User: The target is a YqaJ viral recombinase domain-containing protein from Nematostella vectensis, and the binder is a 74-residue minibinder.

Target sequence: MLYGIEEEPKAIALYEKCRNATVNESGLWVHADFPYLGASPDGLIFVDGKLDGIVEVKCLKILKTRTVKQLLDAASTELKATINQQCFKISDEKLVLRPTHAHYYQVQLQLLITNANYCDFVLHSGVGDPHIERIRKDERVQGEIIHHCYKIWKTVLVPEYFLMKVPRNLCPVIFNF

Starting binder sequence: EIELASGTKTFTVKLDDEEYGDYTYTVTLSVKQTIDEDEDGNLYLVRTYKVKLKNKDTGAIIEFTKIIILKLPN

Backbone model:
């Protein structure tokens, strides 16, 4: 079993304790206006019966035995490599998800589809408190997602629906309407 | 559940956009097809499209799934 799969229930429970919140399990969400867009958040937070926020949890191996604070204090080489080349940057002594990284785009897709007010992006620690970044709607990134996904859907998926080339081991047609 | 032909292809799509600029995506498109039966014996063709878009300039990844269900004549 993968570390992240086994650890996610613990991560949700620790998040609930730290935020004094109740996290509900999520199913698949489909956007009302762009039904080809789907997403499944790790958790949902309701306030007064209305969806308030969503939760996305990452259980990174580097955090299995350490907290984000410990890695930052120690100036860990592993953390610096991850920060400089992958997911995060340091801003005001905190880890912040890079707006150009796939995880940030997935958060924005989830916010777009659910219309939640925020996503708590949770870096779970196996030994201490989670690191939580609250990410709100980014209109530029969501606009990019809508626009690019629409063009891919129109130029690739619509033709493929009719031609069925991929199941026939053929390259799909890219059709500009 | 009966499985029909399926496949996965990876290819490049290049799009020009005045508002969001030019962009190039590496696209992985997977198509899975099954025939499913409900409790009443009705048959459905279920097609699942899984799409992964990777922006070649930024590395940004967008993933989404589209499922289409068609009732088949009995």
């Amino acid at each position: 079993m993968l570390y992240g799969i086994e650890e996610e229930p613990k991560a949700i429970a620790l998040y609930e304790k730290c935020r004094n919140a109740t996290v509900n399990e999520s199913g698949l969400w489909v956007h009302a206006d762009f039904p080809y867009l789907g997403a499944s958040p790790d958790g949902l937070i309701f306030v007064d019966g209305k969806l308030d926020g969503i939760v996305e949890v990452k259980c990174l191996k580097i955090l299995k035995t350490r907290t984000v604070k410990q890695l930052l204090d120690a100036a860990s080489t592993e953390l610096k490599a991850t920060i400089n080349q992958q997911c995060f940057k340091i801003s005001d002594e905190k880890l912040v998800l890079r707006p150009t990284h796939a995880h940030y785009y997935q958060v924005q897709l989830q916010l777009l589809i659910t219309n939640a007010n925020y996503c708590d992006f949770v870096l779970h620690s196996g030994v201490g408190d989670p690191h939580i970044e609250r990410i709100r709607k980014d209109e530029r990134v969501q606009g990019e997602i809508i626009h690019h996904c629409y063009k891919i859907w129109k130029t690739v998926l619509v033709p493929e629906y009719f031609l069925m080339k991929v199941p026939r081991n053929l390259c799909p047609v890219i059709f500009n309407f | 559940e009966i499985e029909l032909a399926s496949g996965t292809k990876t290819f490049t799509v290049k799009l020009d956009d005045e508002e969001y600029g030019d962009y190039t995506y590496t696209v992985t498109l997977s198509v899975k097809q099954t025939i499913d039966e409900d409790e009443d014996g009705n048959l459905y063709l279920v097609r699942t499209y899984k799409v992964k878009l990777k922006n070649k300039d930024t590395g940004a990844i967008i993933e989404f799934t589209k499922i289409i269900i068609l009732k088949l004549p009995n």

Where does the binder sit?

Expert: Its four strands lie against a largely hydrophobic site, formed by target helices bearing Y105, C149, I152, L157 and Y161 and loops bearing Y36, V166 and P172. All structures and binding effects here come from evaluating computer-modelled interfaces, not from measurement.

User: In the first trial, does binding survive A to R at position 5 intact?

Expert: Yes, it is predicted to stay about the same. Alanine in this binder loop only grazes target P167, while arginine rests against it and hydrogen bonds to its backbone. The added bond brings no clear benefit, so the starting design stays.

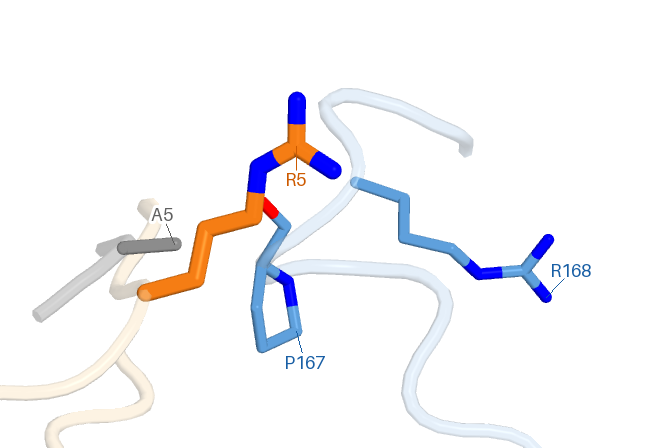
A to R at position 5 near target P167 and R168, with the old side chain gray, the new one orange and target residues blue. In every panel, a dashed line is a polar contact in that particular model; the description keeps to bonds found in a majority of the models.

User: With F to L at position 11 and V to L at position 13, is binding tighter or looser?

Expert: Looser than the starting design, by prediction, so both changes are dropped. On the first strand, leucine 13 keeps valine's contacts with target I152 and I174. Leucine 11 still meets target P172 and I174 but loses V156. The larger phenylalanine may fill this hydrophobic patch better, though neither change is isolated.

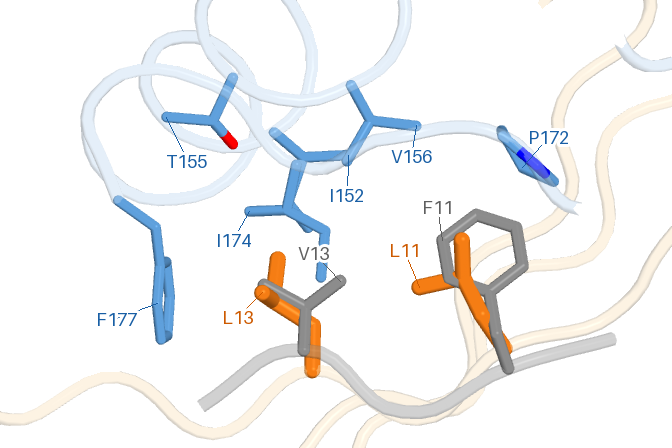
F to L at position 11 and V to L at position 13, with target I152, V156, P172 and I174.

User: Do I to K at position 62 and K to E at position 66 tighten or loosen the modelled complex?

Expert: They loosen it greatly and are discarded. Originally, on the fourth strand, binder I62 nestles against target Y105, I145 and C149, and binder K66 lies against target Y36. The variant cannot be placed reliably, so its contacts are unknown. Burying a charge at position 62 is a plausible cause, but the charge reversal at 66 could also contribute.

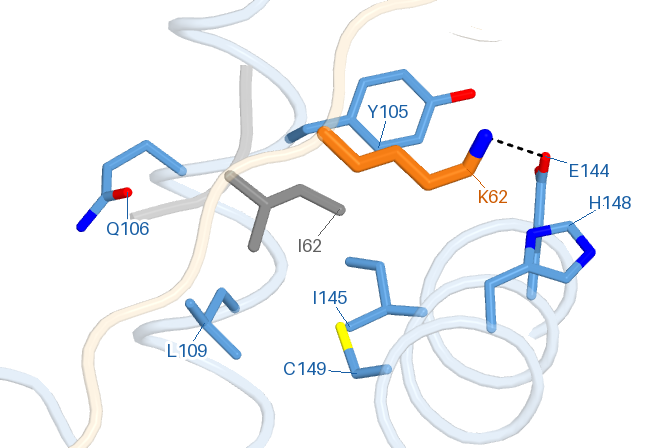
I to K at position 62, with target Y105, I145 and C149.

User: How does V to M at position 13 rate?

Expert: Most likely neutral for predicted binding, so valine stays. Methionine keeps the contact with target I152 and trades I174 for V156, apparently an even exchange of hydrophobic neighbors.

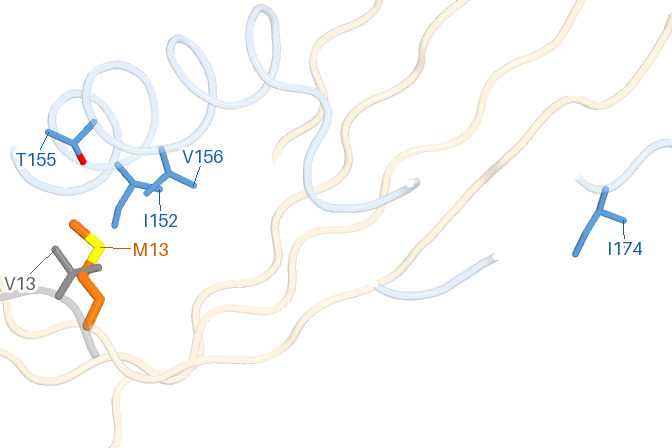
V to M at position 13, with target I152, V156 and I174.

User: Which way do T to S at position 12 and E to Y at position 63 shift affinity?

Expert: Neither way; expected affinity is about the same, and neither is kept. Position 12 only brushes target I174 before and after. Glutamate 63 skims target G38 and L109, and tyrosine skims Q106 and L109. Both side chains seem peripheral to the interface.

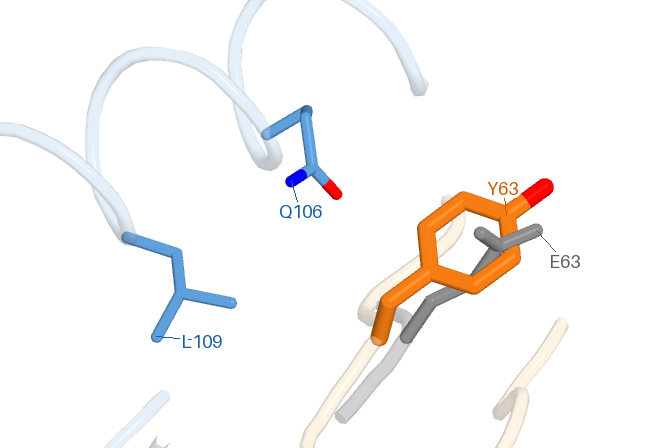
E to Y at position 63, with target Q106 and L109.

User: Does binding survive L to V at position 15 and T to I at position 65?

Expert: Yes, and it is predicted to improve, making this the best design so far. Leucine 15 leans on target K151, whereas valine also meets H148 and I152. Threonine 65 scarcely reaches target Y36 and G38, whereas isoleucine sits against L28 and G38, with a backbone-to-backbone hydrogen bond to G38. Both new residues suit strands and may seat them more snugly, but their contributions cannot be separated here.

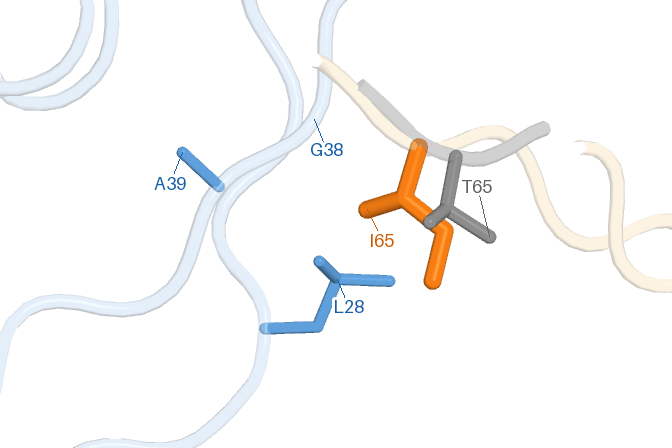
T to I at position 65, with target L28, G38 and A39.

User: On that new design, does K to Q at position 66 bind more tightly or more loosely?

Expert: Far more tightly in the prediction, and the change is carried forward. Lysine contacts target P35 and Y36 and hydrogen bonds to the P35 backbone. Glutamine keeps both neighbors but also touches target Y161 and hydrogen bonds there instead. A neutral amide may suit these aromatic surroundings better than a charge does.

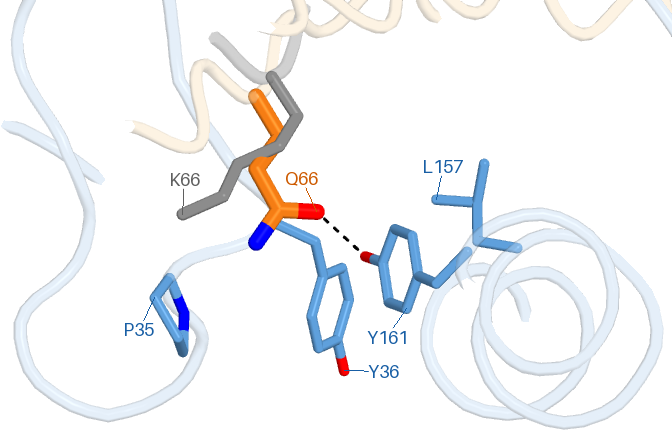
K to Q at position 66, with target P35, Y36 and Y161.

User: In the model, do T to N at position 8 and Y to D at position 49 tighten or loosen the complex?

Expert: They loosen the modelled complex, so neither stays. Position 8 hardly meets target V166 either way. Tyrosine 49, on the third strand, covers target L157 and Y161, while aspartate makes no lasting contact. Losing that aromatic cover is the likelier cause, though it is not tested alone.

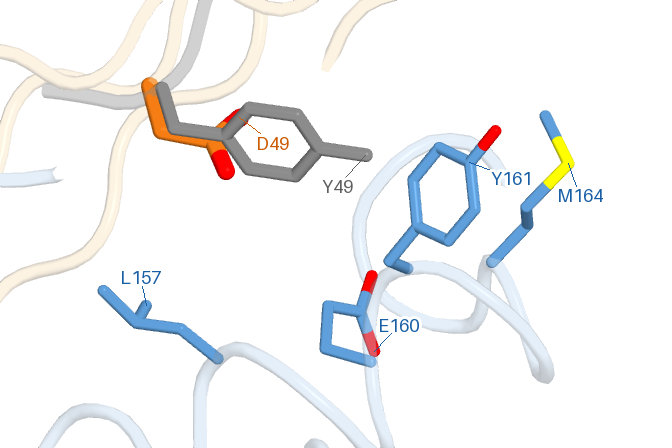
Y to D at position 49, with target L157, E160 and Y161.

User: Rate L to S at position 29 together with Q to K at position 66.

Expert: Very harmful to predicted binding, and both are rejected. Leucine 29, on the second strand, contacts target L157, E160 and V166, and glutamine 66 bonds to target Y161. No dependable bound arrangement emerges for the variant. Restoring lysine undoes a large gain, so any further cost from the small, polar serine is uncertain.

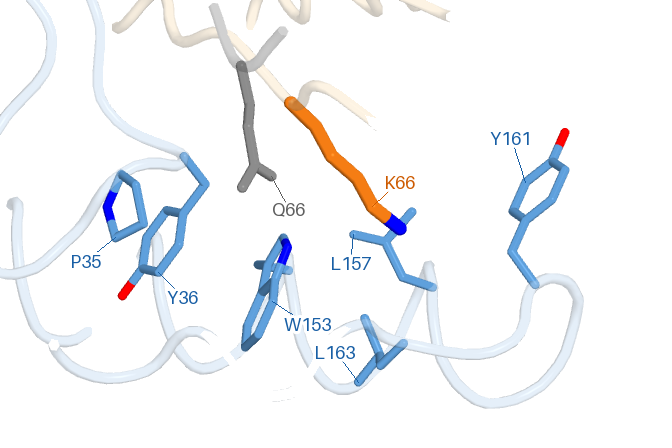
Q to K at position 66, with target P35, Y36 and Y161.

User: Predict how V to I at position 51 and I to L at position 62 shift affinity.

Expert: Downward; affinity is expected to drop, so the best design so far stands. Position 51 touches target L157 with either residue. Leucine 62 keeps target Y105 but exchanges C149 for L109 and I145. Both changes remain hydrophobic, which suggests that shape matters at one or both positions.

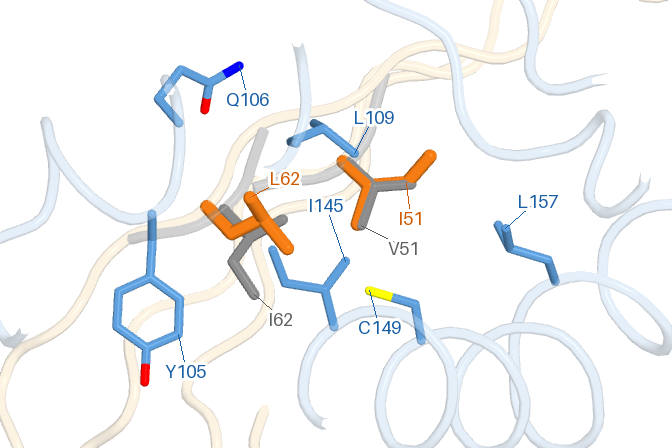
V to I at position 51 and I to L at position 62, with target Y105, L109, I145, C149 and L157.

User: Does binding survive Y to H at position 23 intact?

Expert: Yes, essentially intact in the model, though the change is not adopted. Both rings lie against target H148, so the smaller one apparently does the same job.

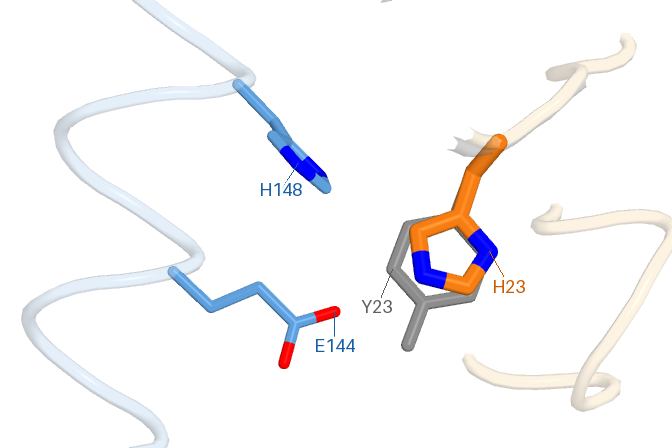
Y to H at position 23, with target E144 and H148.

User: Is binding tighter or looser with R to W at position 47?

Expert: Neither; it is predicted to bind about as well, and arginine stays. Both side chains rest on target M164, suggesting that this contact does not depend on a positive charge.

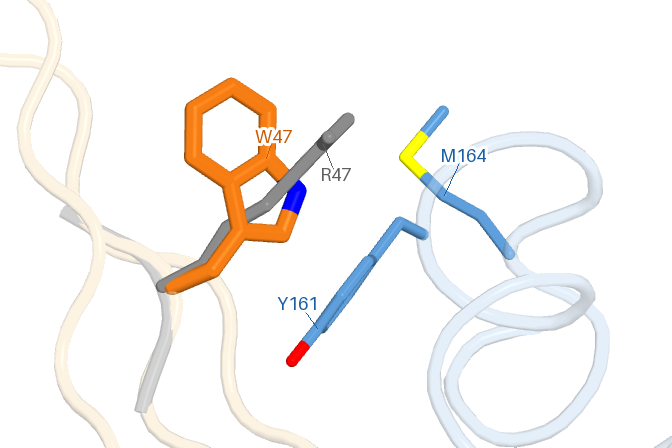
R to W at position 47, with target Y161 and M164.

User: Do V to G at position 15 and D to P at position 16 tighten or loosen the complex?

Expert: Neither; modelled binding is about the same, and the pair is not kept. Glycine gives up valine's contacts with target H148, K151 and I152, while proline preserves aspartate's backbone hydrogen bond to K151. The contacts do not readily explain why the loss costs so little.

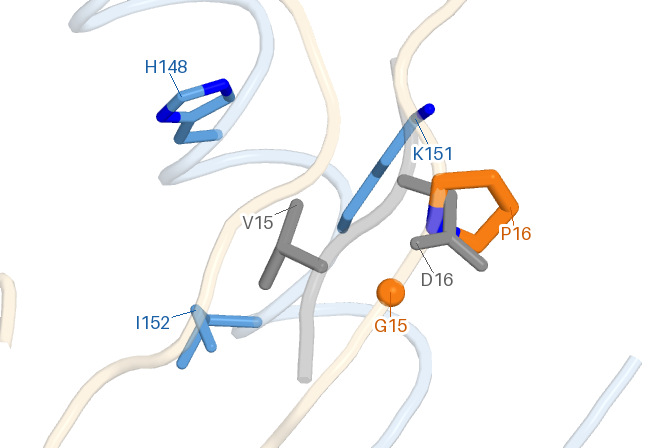
V to G at position 15 and D to P at position 16, with target H148, K151 and I152.

User: How does Q to S at position 66 rate?

Expert: Most likely harmful, by prediction, so glutamine remains. Serine still hydrogen bonds to target Y161, touches Y36 and adds a bond to the Y36 backbone, but it loses the close packing with P35 and Y161. Glutamine's length therefore seems to matter alongside its hydrogen bonding.

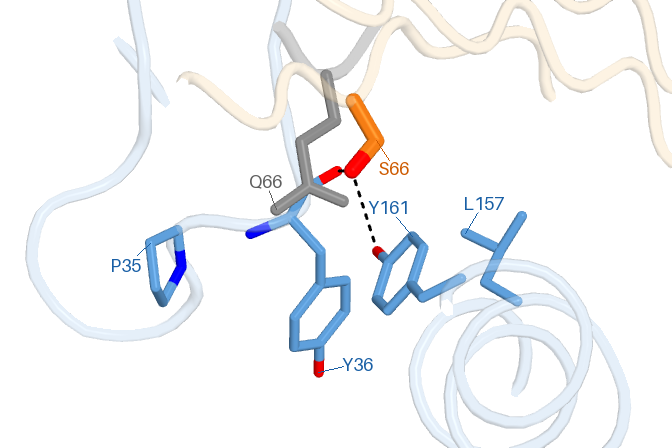
Q to S at position 66, with target P35, Y36 and Y161.

User: Which way does D to P at position 16 shift affinity on its own?

Expert: Neither way; predicted affinity is about unchanged, and aspartate stays. The hydrogen bond to target K151 persists, presumably because it uses the binder's backbone rather than its side chain.

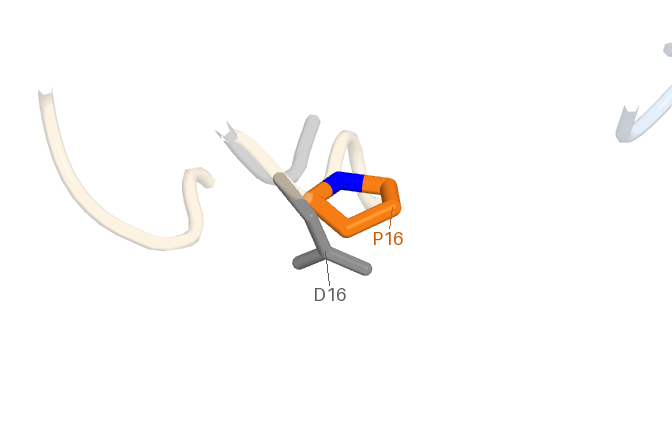
D to P at position 16, with no target residue close enough to be drawn.

User: Which design is best overall?

Expert: The one combining L to V at position 15, T to I at position 65 and K to Q at position 66. It is predicted to bind far better than the start, and its interface is modelled with confidence.

Final binder sequence: EIELASGTKTFTVKVDDEEYGDYTYTVTLSVKQTIDEDEDGNLYLVRTYKVKLKNKDTGAIIEFIQIIILKLPN

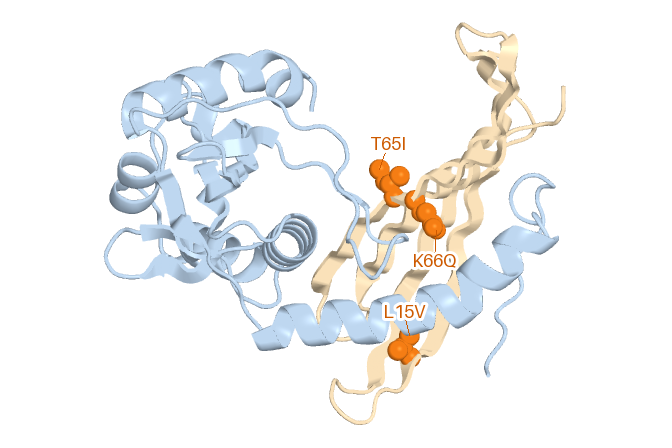
The whole final complex, with the target pale blue, the binder pale orange and side chains that differ from the start as orange spheres.

User: What does this target want from a binder?

Expert: The predictions most clearly favor glutamine at binder position 66, a neutral side chain long enough to lie against target P35, Y36 and Y161 while hydrogen bonding to Y161. They also favor binder V15 and I65 together. Since glycine is tolerated at 15 alongside proline at 16, I65 and its backbone pairing with target G38 may matter more.

Paired changes suggest, less firmly, keeping aromatics at binder position 11, against target V156 and P172, and at 49, against target L157 and Y161. They likewise support keeping the binder's aliphatic L29 and V51 against target L157, and its I62 against target Y105 and C149. Binder positions 5, 12, 16, 23, 47 and 63 tolerate the changes tried, as 13 does methionine, without gain. The predictions argue against lysine or serine at 66, and against shrinking, reshaping or charging the hydrophobic side chains at 11, 29, 49, 51 and 62.